The target was a CesT family type III secretion system chaperone from an unclassified Shewanella, possibly a single domain of it.

Target sequence: MITTWLAQLGIASLNSAEDVFNITVDQGPNILFEKELGDWLMAARIGPCPRDLSQGKWLVMLQINGPFSPMAPFHITVDTAGDILLWSRISESEISLELLNLRYQALLEYYTYLDNFLYKEESTEAQVTPRTMTGSFNFV

Starting antibody Fv, numbered sequentially along each chain: VH: DVHLQESGPGLVKPSQSLSLTCYVTGYSITYGGLWTWIRQFPGNKLEWMGYINYDGRSYYNPSLKNRISITRDTSKNQFFLKLNSVTAEDTASYYCAALFLVGLVFILYWGQGTTLTVSS VL: QIVLTQSPAIMSASPGEKVTLTCSASSTVYDVLLYWYQQKPGSSPKLWIYSGSKLASGVPARFSGSGSGTSYSLTISSLEAEDGASYFCHQPLLGPLTFGGGTKLEIK

Co-folded model of the target and the binder:
């Protein structure tokens, strides 16, 4: 499934290992896919744990990571290197090309939101209009 | 864009159950978000009632805990409100809504609302 | 749970006036978690101000939000007739989403 999806993106499979895939998005995250116990872990490293993030912003990070988060099925943790990790789990029984496209697009959006929120504290006019999650993706 | 539309009976007798349906288009309720019910009483007070998440788990306002059920039908992309043992105090406009994070802003996408009256 | 209190329930003002609507919280609320909604009769609420002071898309520049701790306000610098609506402060914390009781702003 992952190799078929990568081919749809125009990315040829670079290895014969079918349990681990690593994708580099131009001007974006490195995305890891790793198969564990019948599920796929889809993950991106955001960056180092910020030293001086305000208490209010840390509370937002915890809120969006709670058991009934509107960001679900995405979660945030700190990896073994102490870096912020954005991740989602995809069940083998639920996986499809459509679901992979939607999760990939959402991951890119959340990566951008978190990068700006954690490291680029300057306020800007925000767009609060969501994108449809069932629309076409542009992978050029 | 996600679109939500409520449907229900308009009138319910005291002590019975009210049942509402939310029809969702433009987004699958299984892909993400919190699928939410909010009501607005005469006099404008808003009350969050509860939500059901993308994987079918529900969370309810403690004030309604023993009377409320929020469920879904993923094949129809619909979610439902059931409120038992209604009284005149349950007369309100009922909204379904979707809660998302957009730019780390908590965004509610509201349906149009439907008025439900509890009367003999 | 945090209780958001808005008083008065009804406020009247004339076009051109400066109007300030207030929201009091029962305990400290961080501004990044304090929002405002506008609702006109017959319509669902619309996000108006988020994260304490940031204007939602399409909101006129005459609106502003401010506050910290337990006291927040929405200000209209020069009231226009189209601003007549109900305004709700809102805290989007997980668990019970909470709304203030609202202030209905009537145009004289």
């Amino acid at each position: 499934m992952i190799t078929t999806w990568l081919a749809q993106l125009g990315i040829a499979s670079l290895n014969s290992a079918e349990d681990v895939f690593n994708i580099t998005v131009d001007q974006g995250p490195n995305i890891l896919f790793e198969k564990e116990l019948g599920d796929w872990l889809m993950a991106a490293r955001i960056g180092p744990c910020p030293r001086d993030l305000s208490q209010g912003k840390w509370l937002v990070m915890l809120q969006i990571n709670g058991p009934f988060s509107p960001m679900a099925p995405f979660h945030i943790t700190v990896d073994t290197a102490g870096d912020i990790l954005l991740w989602s789990r995809i069940s083998e029984s639920e996986i499809s090309l459509e679901l992979l496209n939607l999760r990939y697009q959402a991951l890119l959006e959340y990566y951008t939101y978190l990068d700006n929120f954690l490291y680029k504290e300057e306020s800007t006019e925000a767009q609060v209009t969501p994108r449809t999650m069932t629309g076409s993706f542009n992978f050029v | 864009d996600v679109h939500l539309q409520e449907s229900g009976p308009g009138l319910v007798k005291p002590s019975q159950s009210l049942s509402l349906t939310c029809y969702v288009t433009g987004y699958s309720i299984t892909y993400g978000g919190l699928w939410t019910w909010i009501r607005q009483f005469p006099g404008n007070k808003l009350e969050w009632m509860g939500y059901i998440n993308y994987d079918g788990r529900s969370y309810y306002n403690p004030s309604l805990k023993n009377r409320i059920s929020i469920t879904r039908d993923t094949s129809k992309n619909q979610f439902f409100l059931k409120l038992n043992s209604v009284t005149a105090e349950d007369t309100a406009s009922y909204y379904c809504a979707a809660l998302f994070l957009v730019g780390l802003v908590f965004i509610l996408y509201w349906g149009q609302g439907t008025t439900l009256t509890v009367s003999s | 749970q945090i209780v958001l209190t808005q008083s008065p329930a009804i406020m009247s003002a004339s076009p051109g006036e400066k109007v300030t609507l207030t929201c009091s919280a029962s305990s400290t609320v961080y501004d990044v978690l304090l929002y405002w909604y506008q609702q006109k009769p017959g319509s669902s609420p619309k996000l108006w101000i988020y994260s304490g002071s940031k204007l939602a898309s399409g909101v006129p520049a005459r609106f502003s939000g401010s506050g910290s701790g337990t006291s927040y306000s929405l200000t209209i610098s020069s009231l226009e007739a189209e601003d007549g609506a109900s305004y709700f402060c809102h805290q989007p914390l997980l668990g019970p989403l909470t709304f203030g009781g609202g202030t209905k702003l009537e145009i004289k």

Every structure and outcome here reflects a model's prediction of the interface rather than a laboratory measurement.

The first step, heavy-chain L34F + L99P, was predicted to destabilize the complex. L34 in CDR-H1 had rested against the target's F68, S69 and P70 loop, with L99 in CDR-H3 also against P70. Phenylalanine lost P70, proline only grazed it, and the pose shifted. Poorer coverage of P70 may have outweighed the new contacts elsewhere, and the starting design remained the template.

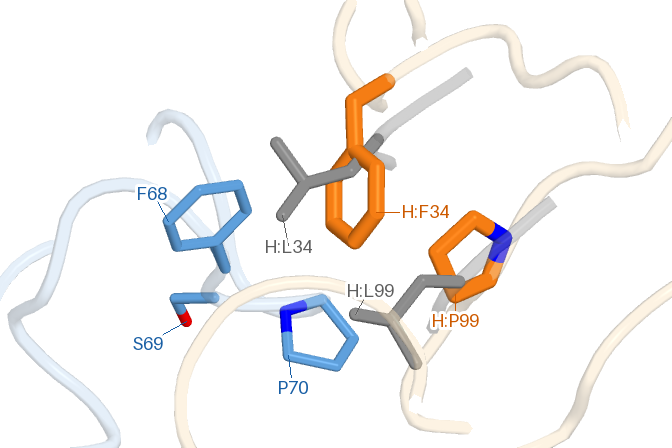
Heavy-chain L34F + L99P beside target F68, S69 and P70, with old side chains gray, new ones orange and target residues blue. These views use one predicted model apiece and draw its polar contacts as dashes; the text counts only contacts that most of the models share.

Heavy-chain Y31H + light-chain V29L underperformed in silico. Heavy-chain Y31 had hydrogen-bonded to target E98 and lain against target L99 and L102, whereas light-chain V29 had no stable contact. The shorter histidine might not have reached the same partners, but the variant could not be placed reliably, leaving the cause open.

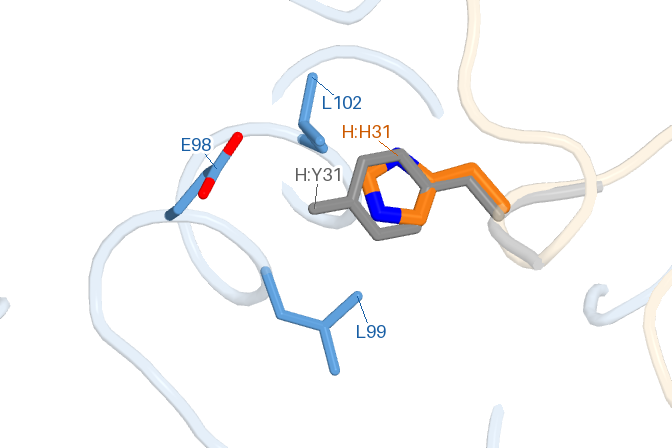
Heavy-chain Y31H, overlaid on the template's pose, near target E98, L99 and L102.

Heavy-chain N53D + L99D was predicted to destabilize the complex severely. N53 in CDR-H2 had contacted target F68, and L99 had covered target P70. No dependable binding mode emerged. Burying carboxylates against nonpolar rings strips away their water without compensation, a plausible cost at either position.

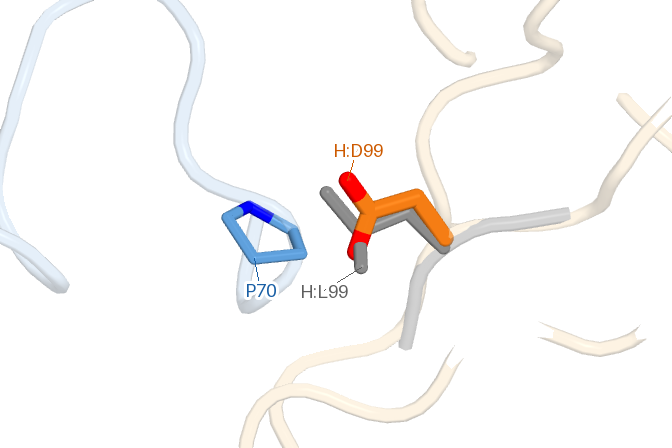
Heavy-chain L99D, overlaid on the template's pose, beside target P70.

Heavy-chain Y59L + I107V outperformed the starting design in silico and became the template. Leucine kept the tyrosine's contact with target F68, while the shorter valine in CDR-H3 largely withdrew from target V128. These contacts did not explain the gain, and neither mutation was tested alone.

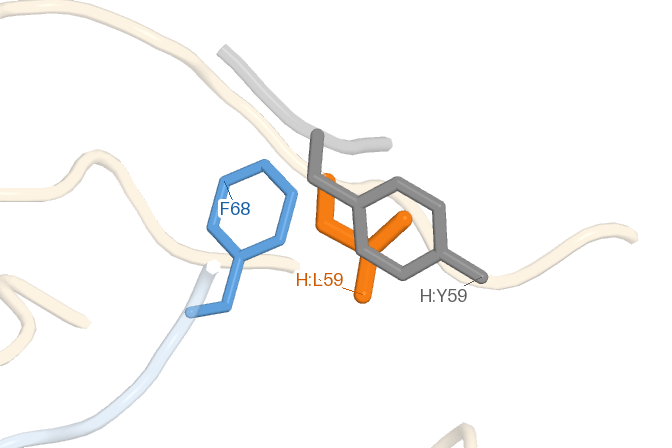
Heavy-chain Y59L beside target F68.

The next step, heavy-chain Y54W + Y109V, underperformed in silico. Tryptophan in CDR-H2 met target A72 and P73 just as tyrosine had, while valine in CDR-H3 gave up the contact with target P130. Aromatic rings stack well against proline, so that loss may have mattered, although the bulkier tryptophan could also have contributed.

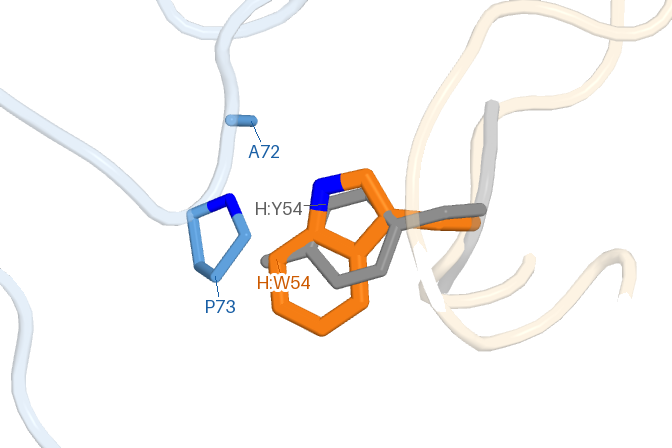
Heavy-chain Y54W beside target A72 and P73.

A single CDR-H3 mutation, heavy-chain L101D, was predicted to destabilize the complex. Leucine had touched target I64, P70 and M71. Aspartate retained P70 and M71 but lost I64, and nearby heavy-chain L104 lost target Y113. A short, charged side chain apparently suited this hydrophobic patch poorly.

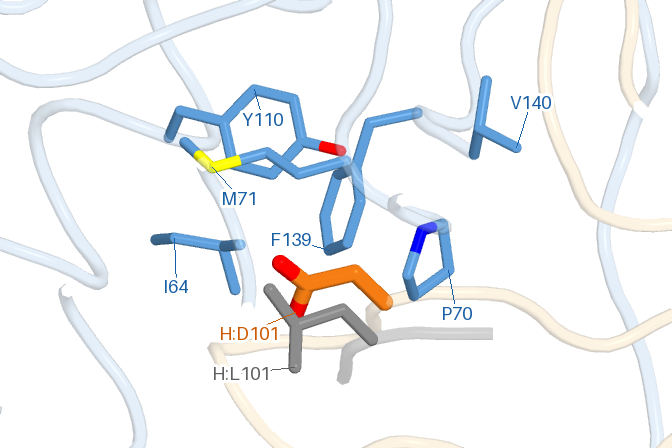
Heavy-chain L101D with surrounding target residues, including I64, P70, M71 and Y110.

Heavy-chain V102P was predicted to stabilize the complex and was carried into the template. Valine had only brushed target Y113, V128 and T129, and proline brushed Y113 alone. Elsewhere, heavy-chain G33 gained a backbone-to-backbone hydrogen bond with target P70, while heavy-chain F106 lost its contact with that residue. Because proline restricts the backbone, the benefit may have come from shaping CDR-H3.

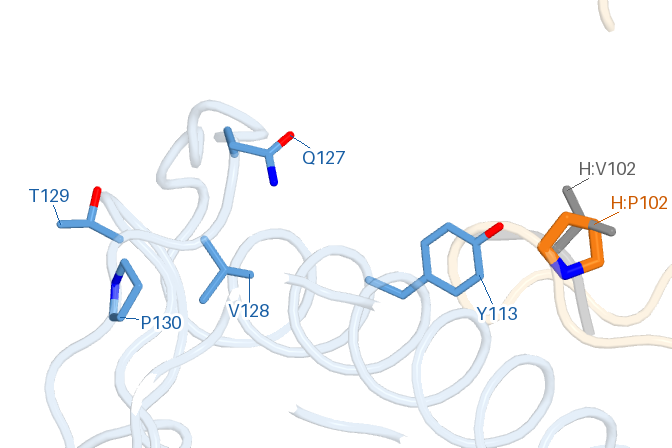
Heavy-chain V102P near target Y113 and Q127 through P130.

At the neighboring position, heavy-chain G103D performed on a par with the template in silico. Glycine had scarcely reached target Y113, whereas aspartate hydrogen-bonded to target N116. Light-chain Y50 also gained a hydrogen bond to the backbone of target A126. Such bonds often just replace bonds to water, which may explain the lack of benefit. The mutation was not kept.

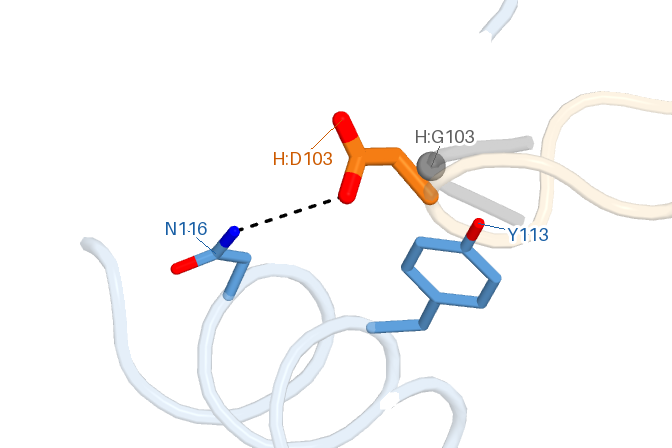
Heavy-chain G103D near target Y113 and N116, with the old binder overlaid on the new pose.

Heavy-chain L59M + light-chain L93D left the predicted stability essentially unchanged, so the template stood. Methionine took over leucine's contact with target F68. In CDR-L3, aspartate retreated from target Q63, which leucine had lain against. Light-chain L33 and L94 gained side-chain packing with Q63, although L94 lost its backbone hydrogen bond there, so gains and losses may have cancelled.

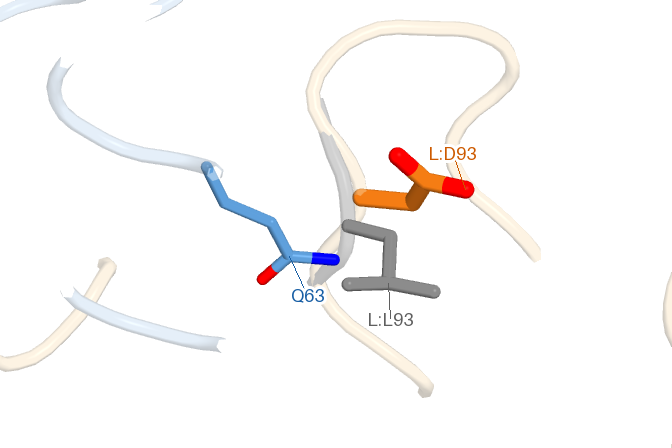
Light-chain L93D beside target Q63, with the old binder overlaid on the new pose.

Heavy-chain L104R + light-chain L33S underperformed by a wide margin in silico. Heavy-chain L104 had nestled among target I64, Y113, L114 and F117, and light-chain L33 had covered target L59 and V60. The variant had no trustworthy pose. Both mutations put polar groups against hydrophobic helical surfaces, and either could have caused the decline.

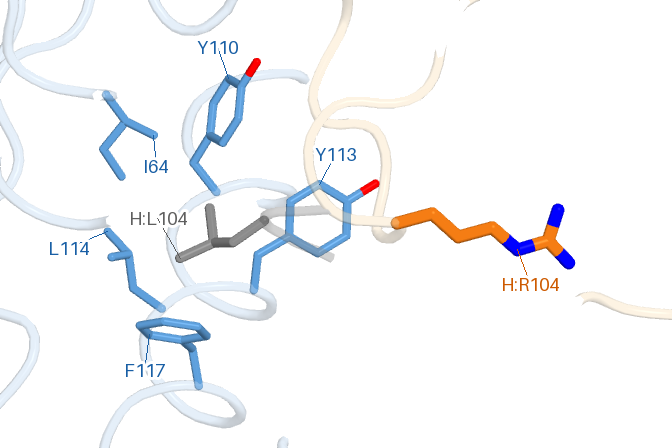
Heavy-chain L104R, overlaid on the template's pose, among target I64, Y110, Y113, L114 and F117.

Heavy-chain G103N + light-chain Y30L was predicted to destabilize the complex. Unlike glycine, asparagine hydrogen-bonded to target N116 and the backbone of S123. In CDR-L1, however, leucine kept only target L59, giving up the tyrosine's hydrogen bond to Q55 and its packing with Q55 and G56. The pose shifted, separating heavy-chain L104 from target Y113 and light-chain L33 from target V60. Since aspartate had been tolerated at heavy-chain position 103, losing the tyrosine seemed the likelier cause.

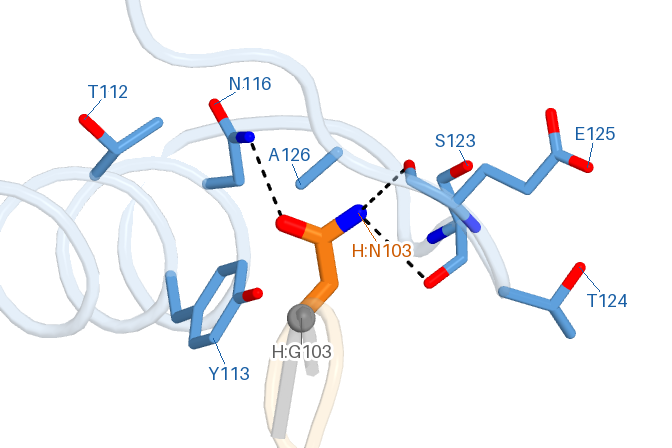
Heavy-chain G103N near target residues including Y113, N116 and S123.

For heavy-chain L34Y + Y54L, the prediction was a sharply destabilized complex. L34 had fitted against target F68, S69 and P70, and Y54 against A72 and P73. With the modelled placement now uncertain, crowding by the new tyrosine and loss of the old ring were both possible explanations.

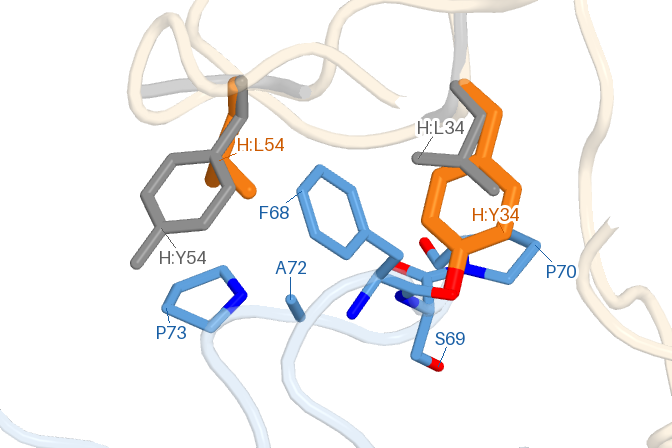
Heavy-chain L34Y + Y54L, overlaid on the template's pose, beside target F68, S69, P70, A72 and P73.

Heavy-chain L34H, made alone, underperformed in silico. Histidine kept target S69 and P70 but traded leucine's packing against F68 for a hydrogen bond to its backbone. The pose moved, and heavy-chain Y51 and L59 also lost F68. Every variant with a ring at this position had fared worse, suggesting that leucine's shape suited the loop, though only this step isolated the effect.

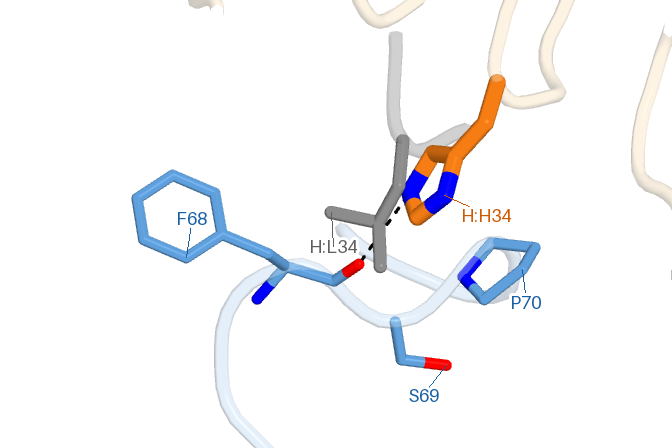
Heavy-chain L34H beside target F68, S69 and P70.

Heavy-chain L59Q neither stabilized nor destabilized the predicted complex appreciably, and leucine stayed in the template. Glutamine lay against target F68, as tyrosine, leucine and methionine had. This position seemed to accept varied chemistry.

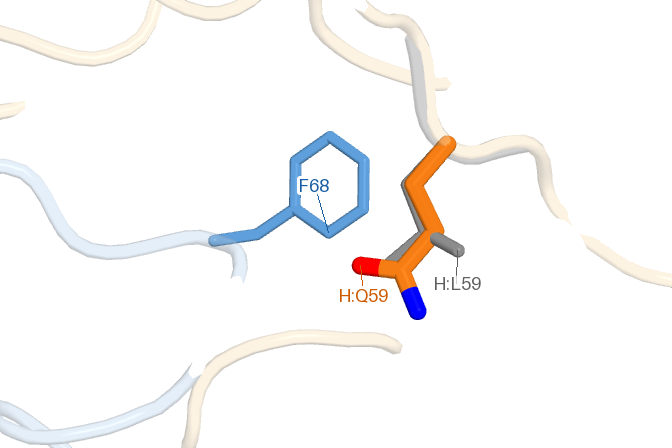
Heavy-chain L59Q beside target F68, with the old binder overlaid on the new pose.

Heavy-chain G33A + light-chain P96Q outperformed the template in silico and replaced it. Alanine only grazed target P70, without glycine's backbone hydrogen bond. Light-chain position 96 made no lasting target contact as either residue, but nearby L94 gained packing against target Q63. Altered loop conformations may have helped, though neither mutation could be credited separately.

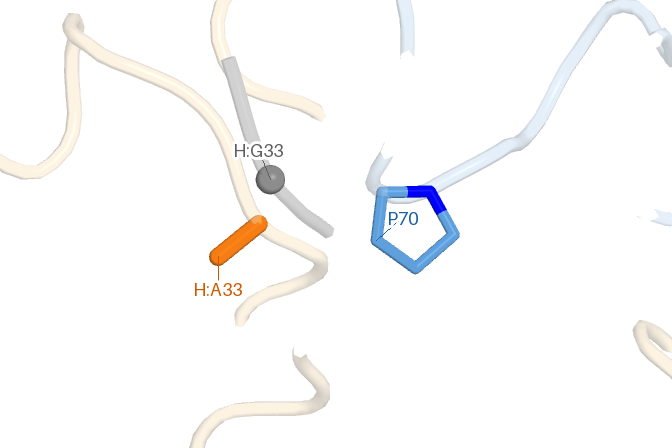
Heavy-chain G33A beside target P70.

The best design therefore carried heavy-chain G33A + Y59L + V102P + I107V and light-chain P96Q. It greatly outperformed the starting design in silico, with a confidently predicted interface.

Final sequence: VH: DVHLQESGPGLVKPSQSLSLTCYVTGYSITYGALWTWIRQFPGNKLEWMGYINYDGRSLYNPSLKNRISITRDTSKNQFFLKLNSVTAEDTASYYCAALFLPGLVFVLYWGQGTTLTVSS VL: QIVLTQSPAIMSASPGEKVTLTCSASSTVYDVLLYWYQQKPGSSPKLWIYSGSKLASGVPARFSGSGSGTSYSLTISSLEAEDGASYFCHQPLLGQLTFGGGTKLEIK

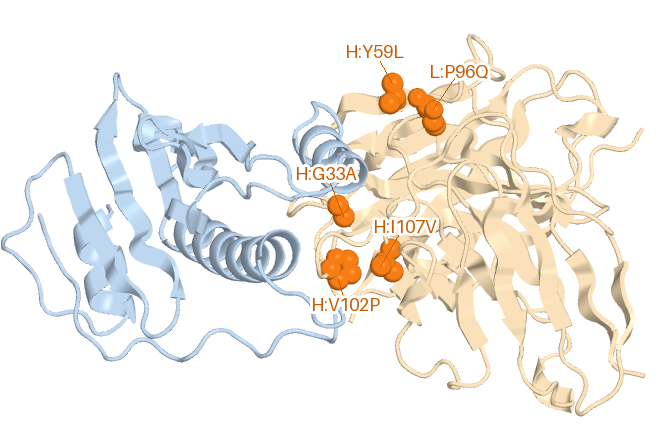
The final complex, with the target pale blue, the binder pale orange and side chains that differ from the start as orange spheres.

The predictions favored a binder that covered two largely nonpolar regions of this target. On the loop from F68 to P73, heavy-chain Y51, N53, R57 and L59 surrounded F68, leucines at heavy-chain 34 and 99 covered P70, and heavy-chain Y54 met A72 and P73. On the helices, hydrophobic heavy-chain L101, L104 and F106 shared target I64, with L104 also reaching Y110, Y113, L114 and F117. Light-chain V32 and L33 covered target V60. At the margins, light-chain Y30 supplied a ring and a hydrogen bond for target Q55, light-chain L94 engaged Q63, and heavy-chain Y31 rested on target L102.

The modelled gains came with subtle changes around this core, most clearly proline at heavy-chain 102, while heavy-chain 59 and 103 tolerated polar residues. The predictions argued against charge at heavy-chain 101 and histidine at 34. Less directly, through paired mutations, they disfavored other rings at heavy-chain 34, charge at heavy-chain 53, 99 or 104, a small polar residue at light-chain 33, and removal of light-chain Y30. Extra hydrogen bonds did not make up for lost packing in the variants that traded one for the other at heavy-chain 34 or around light-chain 30.